The target is a bacterial DUF427 domain-containing protein.

Target sequence: MTQGHTITIDKSGERVRVVRDGQILAESDRALVLRETGCPPRYYLPPEDVRLDLLAASDTHTHCPFKGTASYWSLPGAADLAWAYPDPKPGVAEIKDHLCFYDVEVF

Starting nanobody, numbered sequentially along the chain: QVQLVETGGGSVQAGDSLTLSCAASERTSSFFLLGWYRQVPGKEREPVAALYPSIGTTNYADSVEGRFTISRDNAKNTMYLRMSSLKPEDTAVYYCAAYLYIRPPEIAEYWGQGTQVTVSS

Here is the predicted structure of the unmutated complex.
């Protein structure tokens, strides 16, 4: 047990899609699934599979003692709907720059 | 502003039992993770035991598995570490920690001041 809290990261193998108001914001079959004890699973998408051209970088930054400092992206009407870790802690280095959205479709 | 206060440390003989308490200023059910850590001078703080209040799962370091038990009393906003079959290598400062979701993925981390446990041969 490292740091009293367990995080695992695996290739999902699933197709993951993010849609908002009829617009596909992301779609990937290369998502990483992060599993964290006591938390729902979270899908981290390579930035190449995300429509970053449709998103605005946010000034919001938040901290997680296990993952590091998150940076955020927004849409009009959906502030801070996605985050990523540009400099993640060593235990979660695999998710560097991968974007996570609050709501995703998994196939 | 969460405050955590450890009590119950002390000096005991090898083979003895000791129970540590950690009083929280918030309900323990409000945290997603409660934990005990320990630190020997000159070494990094290491995890000892963890409890996830909403799912009831507990985890232990290999070195204490079967000897230590983490628990909590929601009515008293207190978590416990019951330590049995103590060994000299359990000598350390013990800290309680609590982790609170602010808004996912943001997590706040809180620590107590520490309580010394000394186990003599």

All structures and outcomes here are computed rather than measured, with each change in binding reflecting how a model rates the predicted interface.

## Mutant 1: L33D

The CDR1 swap L33D brings a large predicted loss. In the starting design, L33 rests against H5 in a loop near the target's N-terminus, whereas the aspartate mutant cannot be placed on the target with confidence. Aspartate is short, charged and costly to shield from water, so it is probably a poor substitute for a nonpolar surface against the histidine ring.

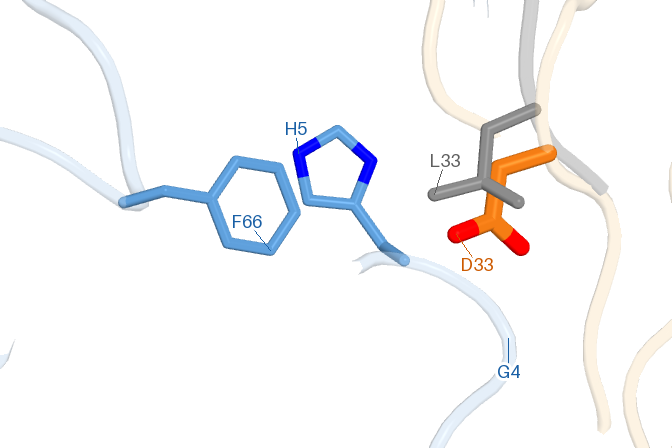
L33D beside target G4, H5 and F66, with the old side chain in gray, the new one in orange and target residues in blue. The close-ups each come from a single predicted structure, whose polar contacts are dashed; the text follows the consensus of the predictions, so the two can differ.

## Mutant 2: T28I

With T28I, also in CDR1, predicted affinity increases. Neither threonine nor isoleucine touches the target consistently, so direct contacts do not explain the gain. Exchanging a hydroxyl for a larger nonpolar group might influence how CDR1 sits, but this is conjecture. The T28I mutant becomes the working design.

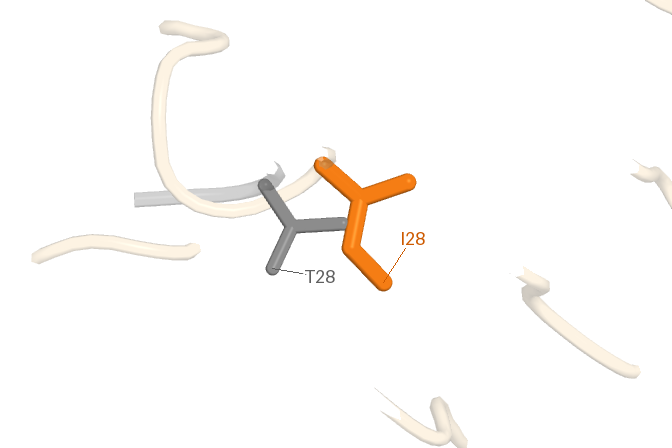
The T28I swap, with no target residue near enough to be drawn.

## Mutant 3: Y52W

Y52W in CDR2 ranks lower than the working design. The tyrosine bridges separate target loops, lying against G4, H5 and T37 and hydrogen bonding to the G4 and H5 backbone and to the H5 side chain. Tryptophan stays against T37 and bonds to its backbone, while binder F32 picks up target E36, but position 52 loses its hold on G4 and H5. The larger ring, lacking a hydroxyl, seems unable to serve both loops. Y52 stays.

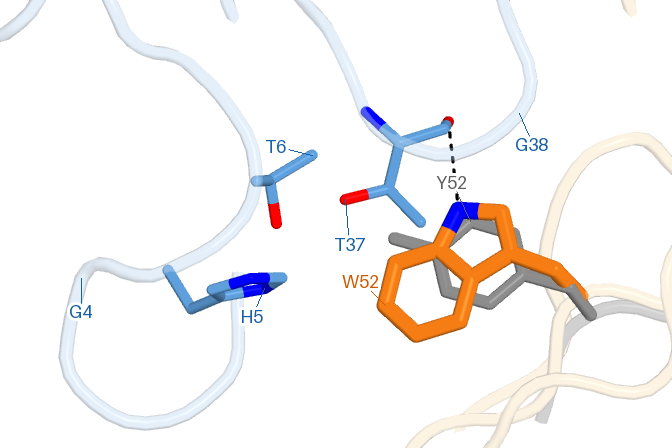
Y52W with target G4, H5, T6, T37 and G38.

## Mutant 4: I55V

Predicted affinity decreases sharply with I55V in CDR2. Isoleucine only grazes target T37 and G38. Valine sits more firmly against T37, but binder F32 loses its contact with G38. Removing a methylene group may shift how the binder meets this loop, although the contacts hardly account for so large a loss. The swap is dropped.

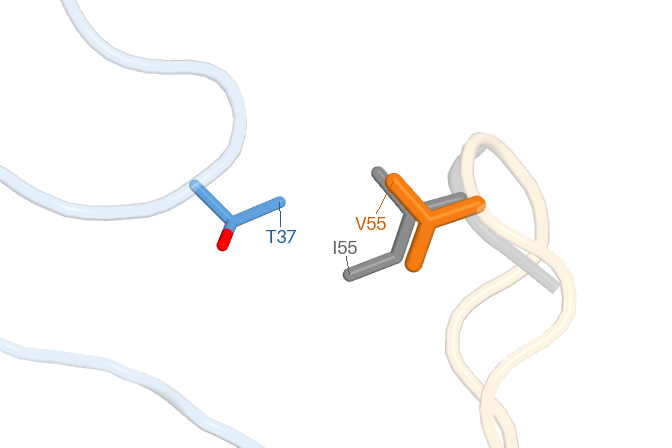
I55V near target T37, with the old binder laid onto the new pose.

## Mutant 5: F32S

The CDR1 mutant F32S is expected to be a much weaker binder. F32 lies across target H5, G38 and C39, and with serine the model finds no reliable arrangement of the complex. A small polar side chain presumably cannot replace the broad phenyl ring that covers both target loops.

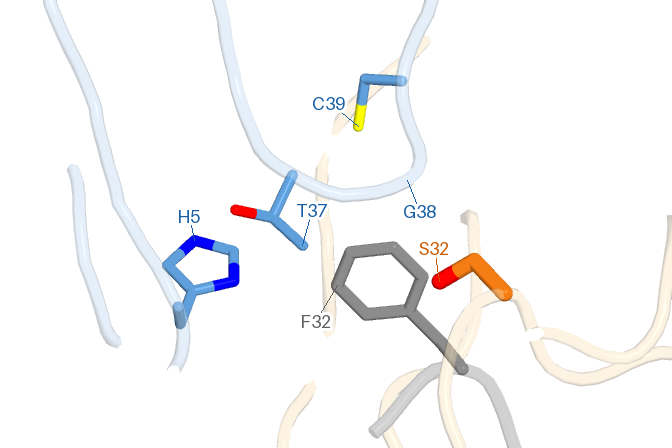
F32S with target H5, T37, G38 and C39.

## Mutant 6: Y99W

In CDR3, Y99W ranks far lower. The tyrosine sits against target P65 and F66, a nonpolar patch well suited to an aromatic ring. Tryptophan is also aromatic, yet the mutant's position on the target is uncertain. Its extra bulk may not fit here, and the working design keeps Y99.

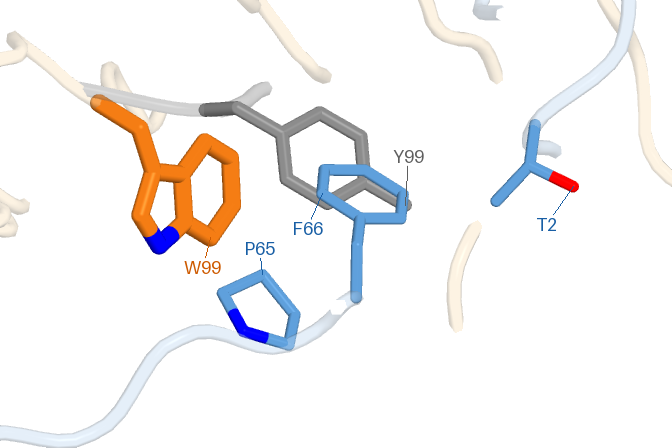
Y99W beside target T2, P65 and F66.

## Mutant 7: P105G

The CDR3 swap P105G gives a predicted gain. Proline leans on target Y72 and W83, and glycine gives up those contacts but forms a backbone hydrogen bond to target T62. Its neighbors rearrange as well. Binder R103 gains a salt bridge to target D80, while binder P104 takes over the contact with W83 and moves its backbone hydrogen bond from target Y102 to Y85. Binder Y101 loses touch with target C39.

Glycine has the backbone NH that proline lacks and allows a wider range of backbone angles, which plausibly lets CDR3 settle into a better fit. The working design now carries T28I and P105G.

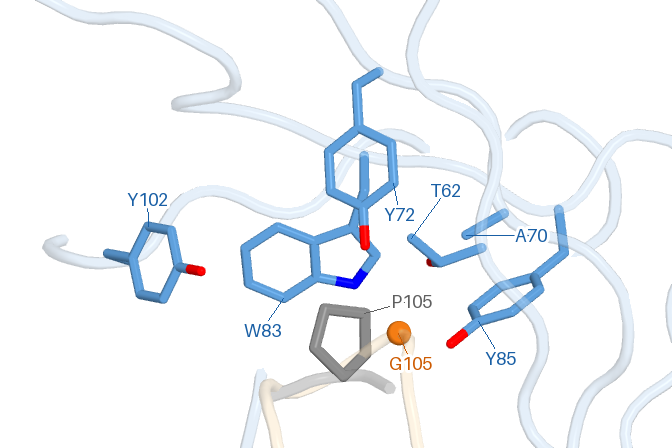
P105G among target T62, A70, Y72, W83, Y85 and Y102.

## Mutant 8: F32S

Made on the new working design, F32S again produces a large predicted loss. Phenylalanine still covers target H5, G38 and C39, and the serine mutant again has no dependable placement. The rearranged CDR3 apparently cannot compensate for the missing ring.

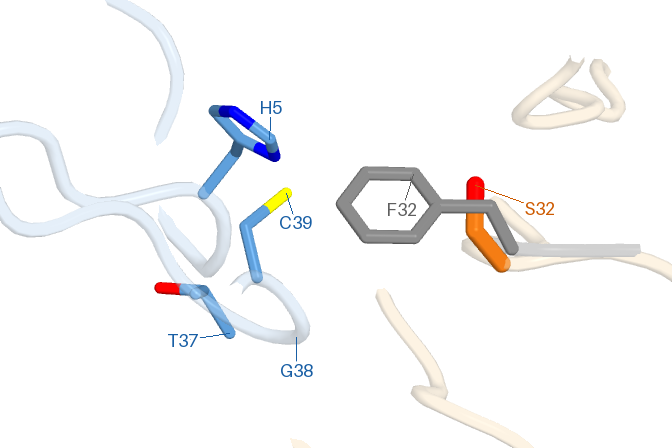
F32S on the P105G background, with target H5, T37, G38 and C39.

## Mutant 9: F32H

F32H ranks far below the working design. Histidine keeps the contact with target G38 and adds a hydrogen bond to the T37 backbone, but leaves H5 and C39. Elsewhere, binder N59 meets target Q3 and binder Y101 returns to C39. Together with the serine results, this suggests that a smaller, more polar side chain serves the site poorly, even when it is aromatic and finds a hydrogen bond.

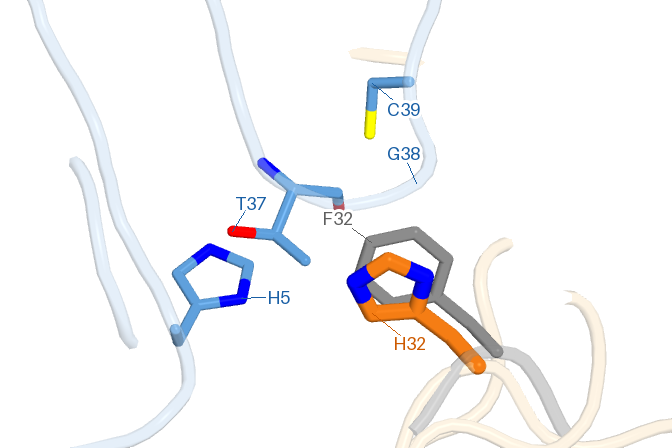
F32H next to target H5, T37, G38 and C39.

## Mutant 10: Y99W

When Y99W is introduced alongside P105G, predicted affinity decreases steeply. Tyrosine's fit against target P65 and F66 gives way to a complex that cannot be modelled with confidence. The agreement between backgrounds supports the idea that this site has little room for a larger ring.

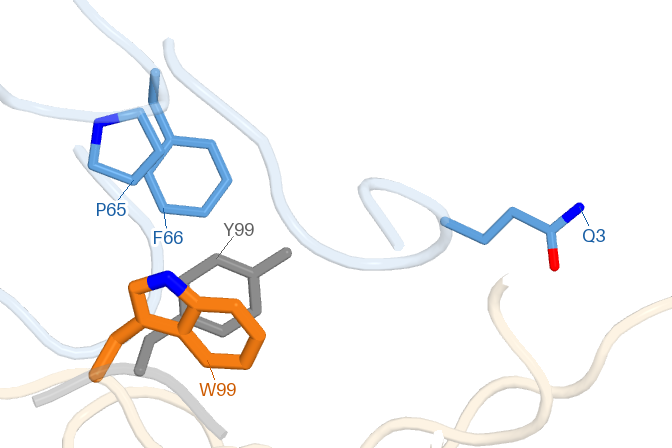
Y99W on the P105G background, with target Q3, P65 and F66.

## Mutant 11: I55K

A large predicted loss follows I55K. Isoleucine makes only glancing contact with target T37 and G38, yet with lysine the binder has no well-defined position. Since both the smaller valine and the long, charged lysine fare badly, isoleucine's particular shape may matter, perhaps in supporting CDR2 against this target loop. I55 is retained.

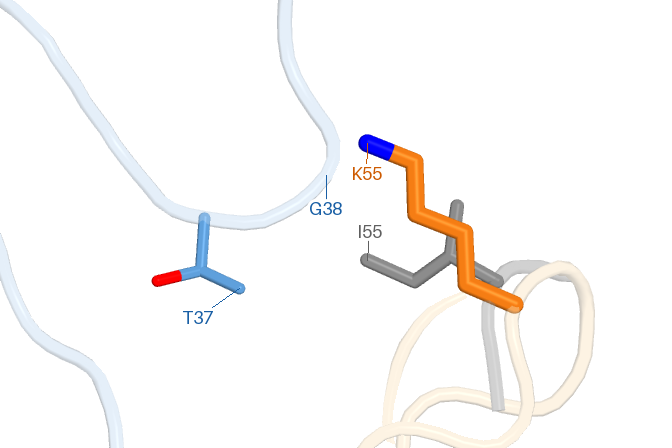
I55K near target T37 and G38, with the mutant laid onto the earlier design's pose.

## Mutant 12: F32M

F32M is expected to be a far weaker binder than the working design. Methionine reaches target H5 but misses G38 and C39. Binder Y52 draws against target G4 and bonds to the G4 and H5 backbone, while binder P104 loses its hydrogen bond to target Y85. Nonpolar character alone thus appears insufficient. Unlike serine, histidine or methionine, phenylalanine offers a broad, flat, nonpolar face, which may be what spanning this site takes.

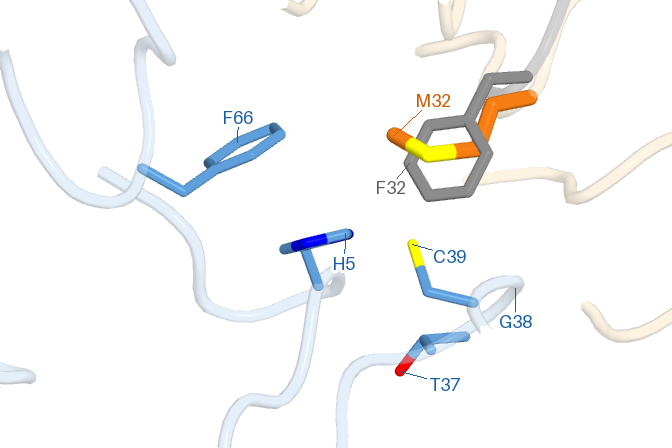
F32M with target H5, T37, G38, C39 and F66.

## Mutant 13: E106T

The CDR3 mutant E106T ranks much lower. Glutamate lies against T62 on a target strand, and the threonine version yields no trustworthy complex. E106 has no modelled salt bridge, so a lost charge pair is not an evident cause. The shorter, beta-branched threonine may lack the reach, or may disturb the backbone between binder G105 and I107, both of which hydrogen bond to that strand. The swap is set aside.

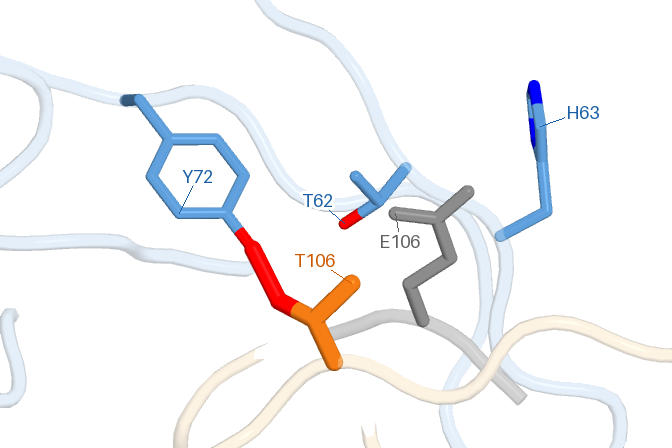
E106T beside target T62, H63 and Y72.

## Mutant 14: T57W

For T57W in CDR2, predicted affinity decreases greatly. Threonine just brushes target T37, whereas tryptophan presses against it. Binder Y52 gains a hydrogen bond to the target H5 backbone, and binder N59 contacts target Q3 and bonds to its backbone, but binder L33 parts from H5. The bulky ring may displace the target's N-terminal loop, with the added contacts failing to make up for it. T57 remains.

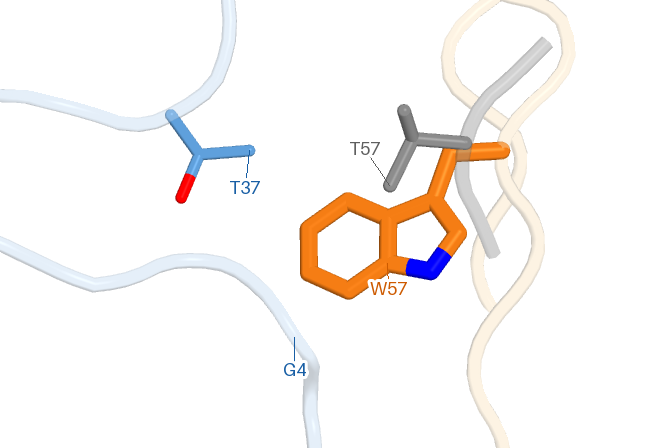
T57W with target G4 and T37.

## Mutant 15: A50P

A50P in CDR2 leads to a large predicted loss. Alanine lies at the edge of contact with target G4, and proline closes that gap. Binder F32 gains target T37 and binder Y52 gains G4, but binder L33 loses H5 and binder E109 loses P65. Proline restricts the backbone and removes its NH, so it may distort the strand leading into CDR2 and shift the wider interface. Alanine is kept.

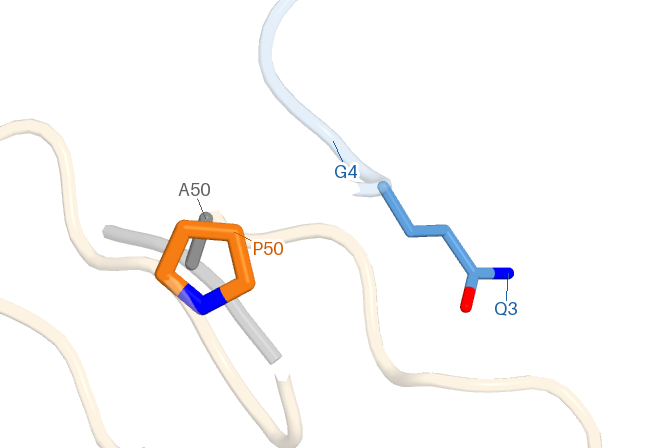
A50P near target Q3 and G4.

## Mutant 16: N59M

The CDR2 mutant N59M is expected to be a much weaker binder. Asparagine lightly touches target M1, G4 and T6, and methionine leaves the binding arrangement unresolved. A compact polar side chain may suit this edge better than a longer nonpolar one, though such light contacts explain little. The working design is unchanged.

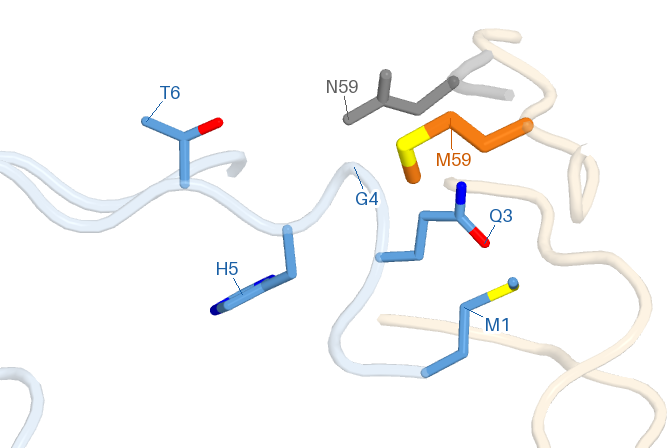
N59M with target M1, Q3, G4, H5 and T6.

## Final design and the target's preferences

The best design combines T28I and P105G, ranks far higher than the starting nanobody and has a confidently predicted interface.

Final sequence: QVQLVETGGGSVQAGDSLTLSCAASERISSFFLLGWYRQVPGKEREPVAALYPSIGTTNYADSVEGRFTISRDNAKNTMYLRMSSLKPEDTAVYYCAAYLYIRPGEIAEYWGQGTQVTVSS

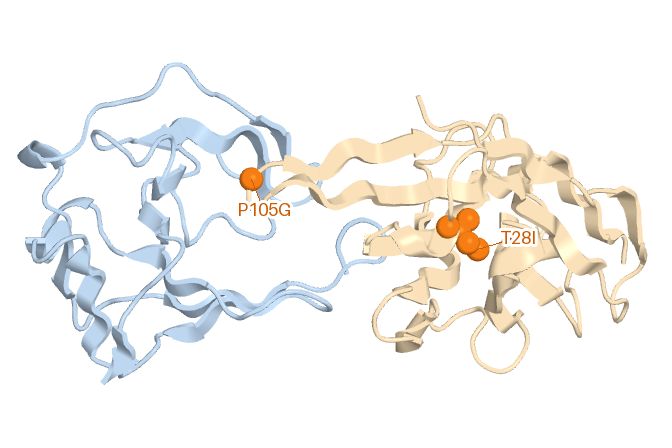
The whole final complex, with the target in pale blue, the binder in pale orange and side chains that differ from the start as orange spheres.

Around target H5 and the T37–C39 loop, the predictions favor phenylalanine at binder position 32, nonpolar leucine at 33 and a hydrogen-bonding tyrosine at 52. Framework residues Y37 and P47 also meet the target's N-terminal loop, although neither was varied.

Along target T62–F66, they favor tyrosine at binder position 99, a flexible glycine at 105 and glutamate over threonine at 106. Other CDR3 residues, untested by swaps, complete the modelled interface. I107 pairs its backbone with target H63 and covers C64, P65 and F66, and E109 touches P65. R103 pairs with target D80, and P104 lies against target W83 and Y102 while bonding to Y85. Away from the interface, isoleucine is preferred to threonine at binder position 28, for reasons that remain unclear.

The predictions argue against smaller, more polar or more flexible replacements for F32, aspartate at 33, tryptophan at 52, 57 or 99, and proline at 50. Lightly touching CDR2 residues are not free to vary either, as every swap tried at A50, I55, T57 and N59 brings a large predicted loss, even when it adds contacts.